Scientist: The starting design is an 89-residue minibinder against a PD-(D/E)XK nuclease domain-containing protein, or possibly one domain of it.

Target: MFMAQAQGSRANFTGNQLQEFIDRCLVSKGYQRVAWRQFDPGRHLGQAIFAREFPLCKSIYGTDIRSDFVLFHPDKHPDCLVIEAKWQEKAGSVDEKFPYLVANIRERYPHSTIIVLDGGGYKPRAGAWLRKQVGGKLVKVMSMSEFQKWSNSEVL

Starting binder: GREALLRDILAVFARADRDVEALAASGQETYAGLRAVLDKVRREIPGVFKEHEARGFFPKSQELMQDVILPWFRRVRARMAEAKAREQQ

The predicted pose of the binder on its target:
């Protein structure tokens, strides 16, 4: 898998692995992957769908946000669910952006949102702080393994 | 255009509401009965969009989803939850 993608930073390659993992989980639960321009729940009311890199909203600074995932499930997520995938192998750069992410989710995201955070390199206190921010549109913060366990229940 | 699309969507819900009321009147407002009505609406609404697209009108569904479609589903799901609770007593 990653050998064919072994150029550029390993962080980018590993971040792709987290997104591919989430993608495979959704497909295994019966979600149909659609292009983001085709993500339109009103046209898919009888089936579960998801899109990647979805043009979601404007940030608190008025810039464009694309979510890593948006999904619709007619029973389980009829109001949609957003998934943000954050991978950090080295401390410092990604965890500094957590307050900005939380502010955008709370103030601008149109849907309930979960964050999947892994990579092992983020500061433990930043991860703990992020988990304490659950509330409003931010409904869960999970590691990759926690997401896998959660996805195996009847929540997707 | 939009007025015709909204009218056609509201007509789907009006028929479905009559089906729900018939279930209630007959004492058959069960989880399964309500789910069948809900599943029928799930098939019919996309058909309305397809019909209008065939005539060259390609609206995004987002506003209709938020303002019209999801509120109907929330009301029916609430009734389904009540029926399930009664059936499990």

How does it sit?

Colleague: The structures and binding effects are all computed, not measured, and may be mistaken. The binder's second and third helices gather around target Leu45, which meets binder Arg42, Ile45, Pro46, Met65, Ile69 and Phe73. On one side, binder Ser61 hydrogen-bonds to target Asp40 and Gly42, and binder Glu53 pairs with target Arg43. On the other, binder Arg35 and Arg42 form salt bridges with target Asp75, as binder Arg74 does with target Asp79.

Scientist: What happens with phenylalanine in place of Leu70, in the binder's third helix?

Colleague: The modelled interface deteriorates. Leucine rests against target Pro78 and Asp79, and the ring keeps both while reaching Cys80. Despite some gains elsewhere, binder Met65 and Ile69 lose target Leu45, and binder Ser61 loses its backbone hydrogen bond to target Asp40. The extra bulk may unsettle the central packing, and Leu70 stays.

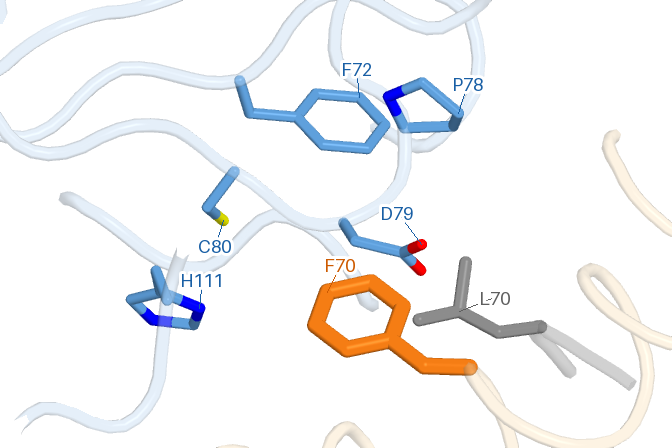
Phenylalanine in place of binder Leu70 near target Pro78, Asp79 and Cys80, with the old side chain gray, the new one orange and target residues blue. Each close-up shows one of several predicted models, with close polar atoms joined by dashes; the description keeps to bonds found in a majority of the models.

Scientist: And valine in place of Met65, in the same helix?

Colleague: That variant is far less likely to bind, by the model. Methionine lies across target Pro41, Gly42 and Leu45, whereas with valine the binder has no reliable placement. A short, branched side chain probably cannot span that surface, and valine also suits helices less well.

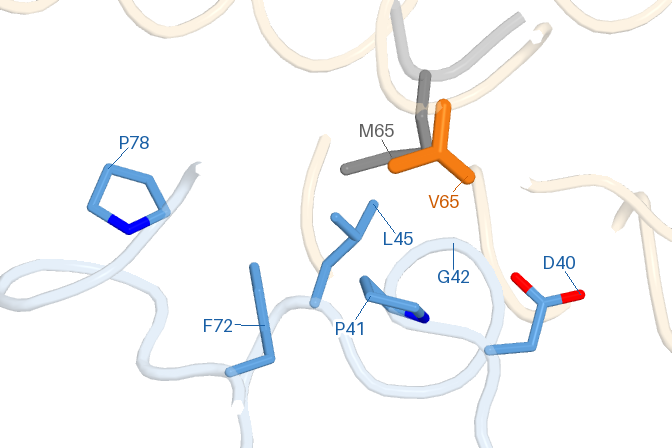
Valine in place of binder Met65, beside target Pro41, Gly42 and Leu45.

Scientist: What about aspartate in place of Lys60, in the loop before that helix?

Colleague: It comes out behind in the prediction. Lysine only brushes target Arg37, Asp40 and Arg43, yet aspartate leaves the docking uncertain. Repulsion from target Asp40 is possible, though such light contacts do not settle the cause. The starting design remains the running best.

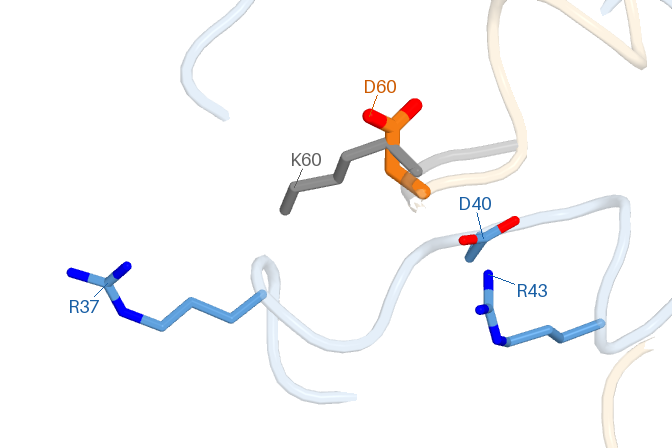
Aspartate in place of binder Lys60, near target Arg37, Asp40 and Arg43.

Scientist: Suppose the binder has arginine in place of Ala25 and tyrosine in place of Arg42.

Colleague: The modelled interface improves, making this the running best. Position 25, in the first helix, has no lasting target contact either way. In the second helix, Tyr42 keeps arginine's packing against target Leu45, Gly46 and Pro74, drops the hydrogen bond to the Pro74 backbone, and replaces the Asp75 salt bridge with a hydrogen bond. Binder Arg77 now pairs with target Asp75 and leaves Pro78. Tyrosine plausibly suits this partly nonpolar, partly charged patch, but neither substitution can be credited alone.

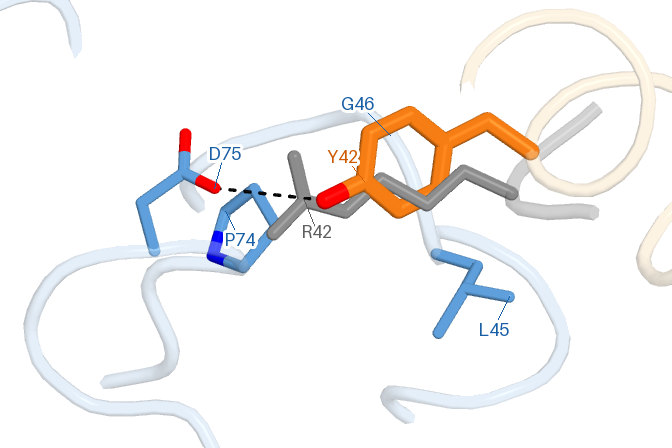
Tyrosine in place of binder Arg42, with target Leu45, Gly46, Pro74 and Asp75.

Scientist: On that background, how do serine in place of Gly33 and aspartate in place of Phe58 fare?

Colleague: The variant is expected to be a weaker binder, so neither is kept. Position 33, in the second helix, has no steady hold on the target before or after. In the loop, Phe58 grazes target Arg43, while Asp58 forms a salt bridge with it. Binder Tyr42 also gains a hydrogen bond to the backbone of target Pro74. These gains do not explain the decline.

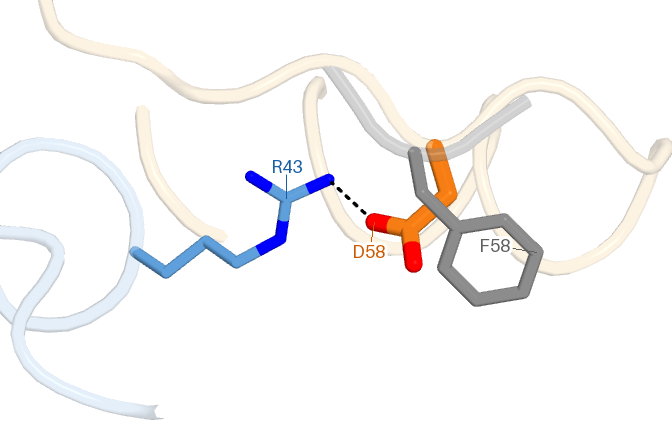
Aspartate in place of binder Phe58, beside target Arg43.

Scientist: What if aspartate in place of Phe58 comes with aspartate in place of Glu63?

Colleague: This pair also falls behind the running best in the prediction. Here Asp58 makes no persistent target contact, and neither residue at third-helix position 63 does. Aspartate's lower preference for helices might matter, but the two effects cannot be separated.

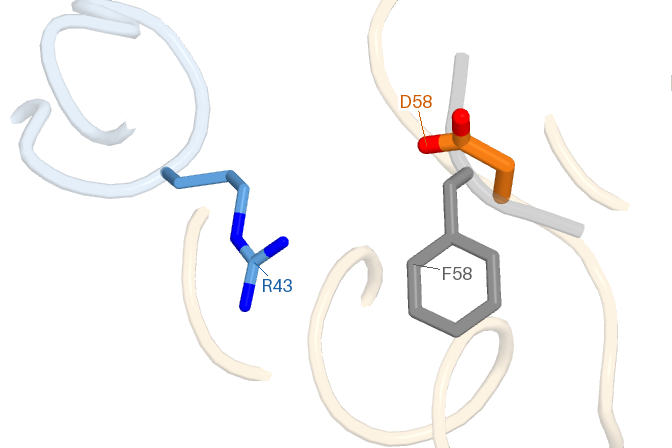
Aspartate in place of binder Phe58 in the Asp63 variant, with target Arg43.

Scientist: How about arginine in place of Phe49, with arginine in place of Gln62?

Colleague: Together they are predicted to be very damaging. In the second helix, Phe49 covers target Gly42 and Arg43, whereas Arg49 lies against target Leu45. In the third, Arg62 gains a salt bridge to target Asp40. The binder shifts, its Pro46 and Pro59 lose their contacts with target Arg43, and its Tyr42 loses the hydrogen bond to target Asp75. The new charge pair apparently cannot compensate.

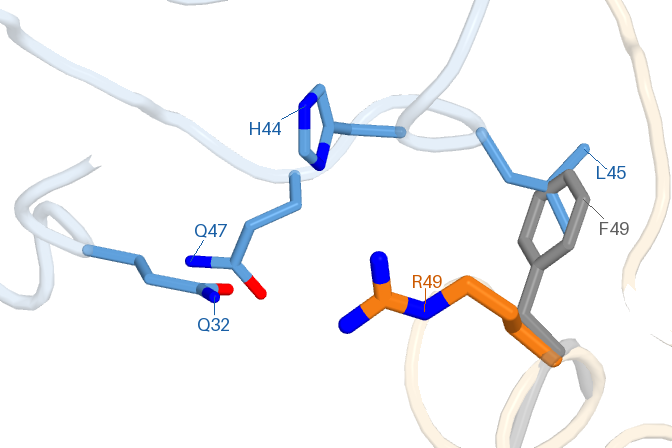
Arginine in place of binder Phe49 near target His44, Leu45 and Gln47, with the old binder laid onto the new pose.

Scientist: What does lysine in place of Tyr42 do?

Colleague: It is predicted to be advantageous, and joins Arg25 in the running best. Lysine keeps the packing against target Leu45 and Pro74, though not Gly46, and turns the hydrogen bond to target Asp75 into a salt bridge. Its hydrocarbon stem and charged tip seem to suit the mixed surface.

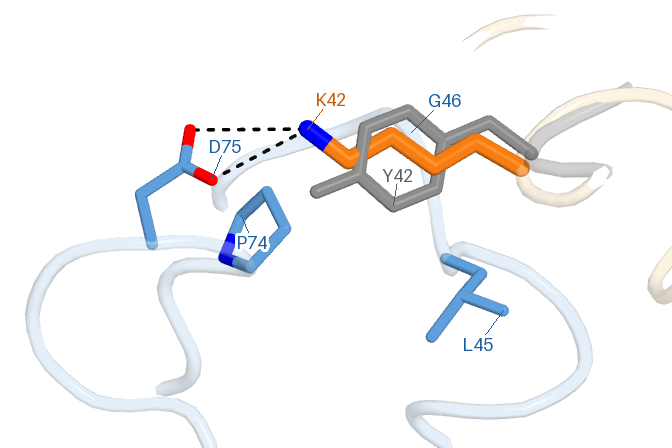
Lysine in place of binder Tyr42, with target Leu45, Gly46, Pro74 and Asp75.

Scientist: And glutamate in place of Met65, plus phenylalanine in place of Arg77, both in the third helix?

Colleague: The modelled interface deteriorates sharply, with no dependable bound arrangement. Glutamate would put a charge where methionine covers target Pro41, Gly42 and Leu45. Phenylalanine cannot reproduce arginine's hydrogen bond to the target Pro74 backbone or its salt bridge to Asp75. Either change could be responsible.

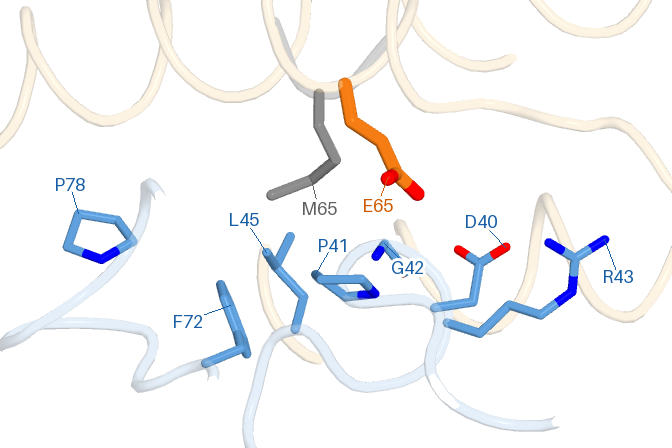
Glutamate in place of binder Met65 near target Pro41, Gly42 and Leu45, with the variant laid onto the earlier pose.

Scientist: What follows from leucine in place of Phe49 and arginine in place of Phe73?

Colleague: A much weaker binder is expected. The original rings meet target Gly42 and Arg43 from position 49, and target Leu45 from position 73 in the third helix. Without them, the model cannot place the binder with confidence. Reduced coverage or a charge beside that leucine may be the cause, but neither is isolated.

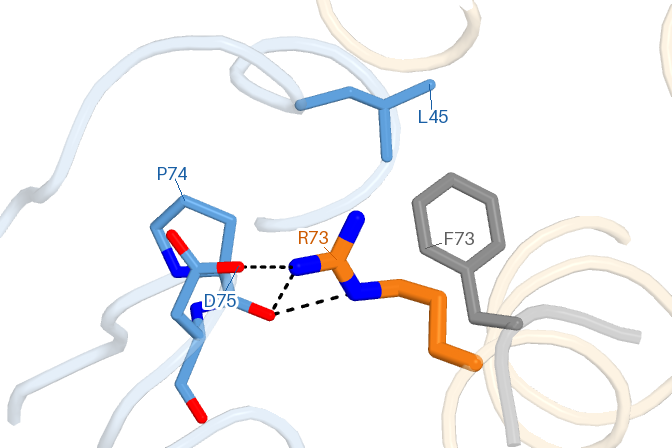
Arginine in place of binder Phe73, near target Leu45, Pro74 and Asp75.

Scientist: How does aspartate in place of Phe58 do by itself?

Colleague: On this Lys42 background, it comes out far behind in the prediction. Phenylalanine has only a glancing contact with target Arg43, yet the variant finds no convincing position. That contact is too slight to explain the loss. The ring might support the binder's own loop in this setting.

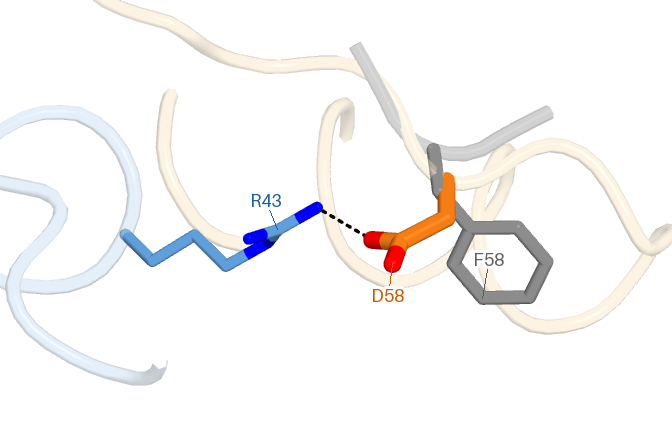
Aspartate in place of binder Phe58 on the Lys42 background, with target Arg43.

Scientist: What about asparagine in place of Ser61, where the third helix begins?

Colleague: Binding becomes far less likely, by the model. Serine hydrogen-bonds to target Asp40 through both backbone and side chain, and bonds to the backbone of target Gly42 while nestling against it. With asparagine, no clear docking emerges. Although also polar, it is probably too large for this close fit.

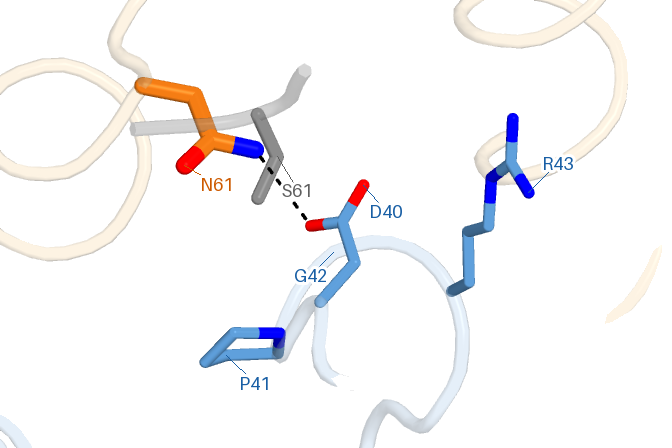
Asparagine in place of binder Ser61, among target Asp40, Pro41, Gly42 and Arg43.

Scientist: And tyrosine in place of Lys60?

Colleague: That substitution is predicted to be severely damaging. Lysine's faint contacts with target Arg37, Asp40 and Arg43 give way to an unresolved binding mode. Since aspartate also does poorly here, this loop position may favor a flexible, positive side chain.

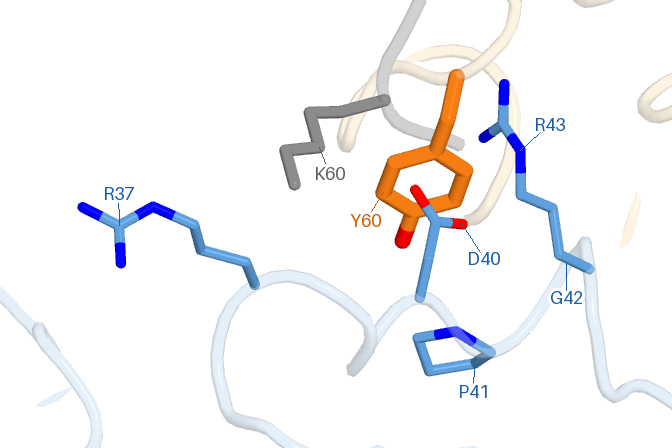
Tyrosine in place of binder Lys60 near target Arg37, Asp40 and Arg43, with the variant laid onto the earlier pose.

Scientist: What happens with methionine in place of Phe73?

Colleague: The modelled interface improves, and the running best now carries Arg25, Lys42 and Met73. Both side chains lie against target Leu45, so the contacts alone do not explain the gain. Methionine may adapt to the leucine better than a rigid ring while keeping the patch nonpolar.

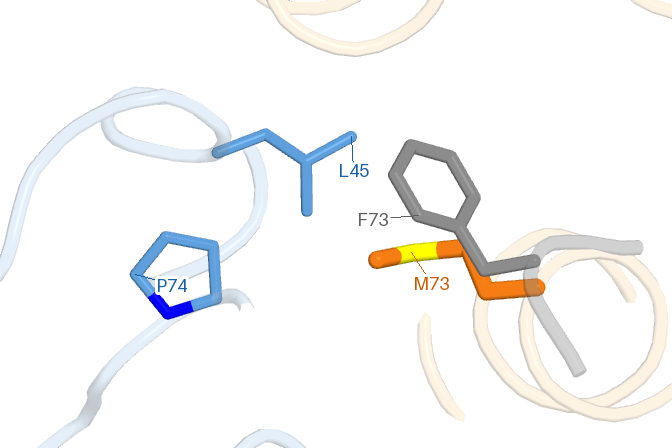
Methionine in place of binder Phe73, beside target Leu45 and Pro74.

Scientist: How about tyrosine in place of Lys42, together with aspartate in place of Phe58?

Colleague: This variant comes out ahead in the prediction, and both are kept. Tyr42 covers target Leu45, Gly46 and Pro74, as lysine does on this background, and trades the Asp75 salt bridge for hydrogen bonds to Asp75 and the Pro74 backbone. Where Phe58 only skims target Arg43, Asp58 forms a salt bridge, while binder Glu53 loses its own. Each change runs against an earlier single-substitution result, so the benefit seems to depend on context, perhaps including Met73.

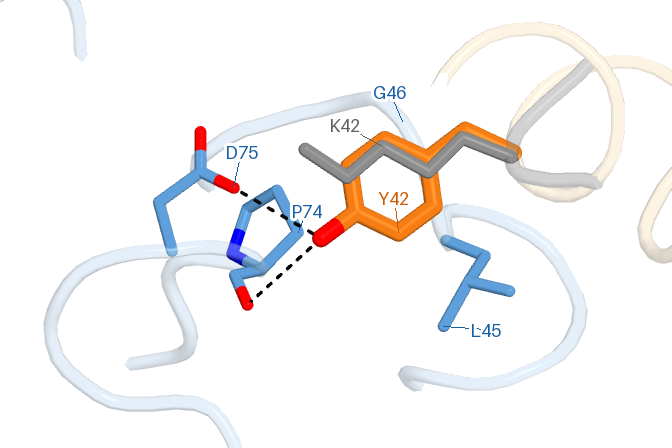
Tyrosine in place of binder Lys42, with target Leu45, Gly46, Pro74 and Asp75.

Scientist: And lysine in place of Ile69, in the third helix?

Colleague: It is expected to be a far weaker binder, so Ile69 stays. Isoleucine sits against target Leu45, and with lysine the complex has no trustworthy arrangement. Burying a charge in that nonpolar cluster is the likely cost.

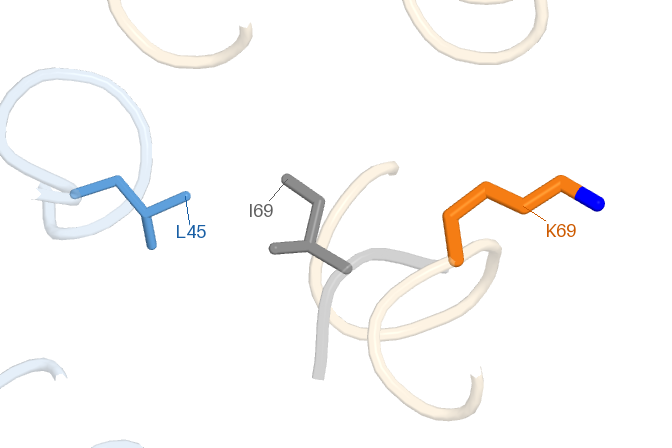
Lysine in place of binder Ile69 near target Leu45, with the variant laid onto the earlier pose.

Scientist: Which design is best overall?

Colleague: The one carrying Arg25, Tyr42, Asp58 and Met73. It comes out far ahead of the start in the prediction, with a confidently modelled interface.

Its sequence: GREALLRDILAVFARADRDVEALARSGQETYAGLRAVLDKVYREIPGVFKEHEARGFDPKSQELMQDVILPWMRRVRARMAEAKAREQQ

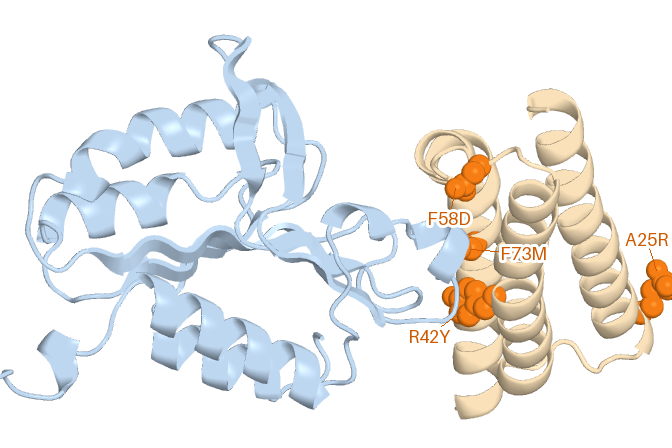
The whole final complex, with the target pale blue, the binder pale orange and side chains that differ from the start as orange spheres.

Scientist: So what does this target want from a binder?

Colleague: The predictions favor a nonpolar cradle for target Leu45, built from binder Ile45, Pro46, Met65, Ile69 and Met73, with Phe49 alongside over target Gly42 and Arg43. Long, flexible methionine is preferred to valine at 65 and to phenylalanine at 73.

Around it they favor well-fitted polar contacts: a small serine at 61 for target Asp40 and Gly42, lysine at 60 by the target Arg37 backbone, and the Pro59 backbone for target Arg43. Binder arginines 35 and 77 meet target Asp75, and binder Arg74 meets target Asp79. Position 42 should both pack and reach target Asp75, as tyrosine and lysine do. Aspartate at 58 can pair with target Arg43, but is part of a gain only alongside Tyr42 and Met73.

They disfavor charges within the cradle, extra bulk at 61 or 70, and replacing Lys60 with an acid or a ring. A new salt bridge alone is no assurance of better predicted binding.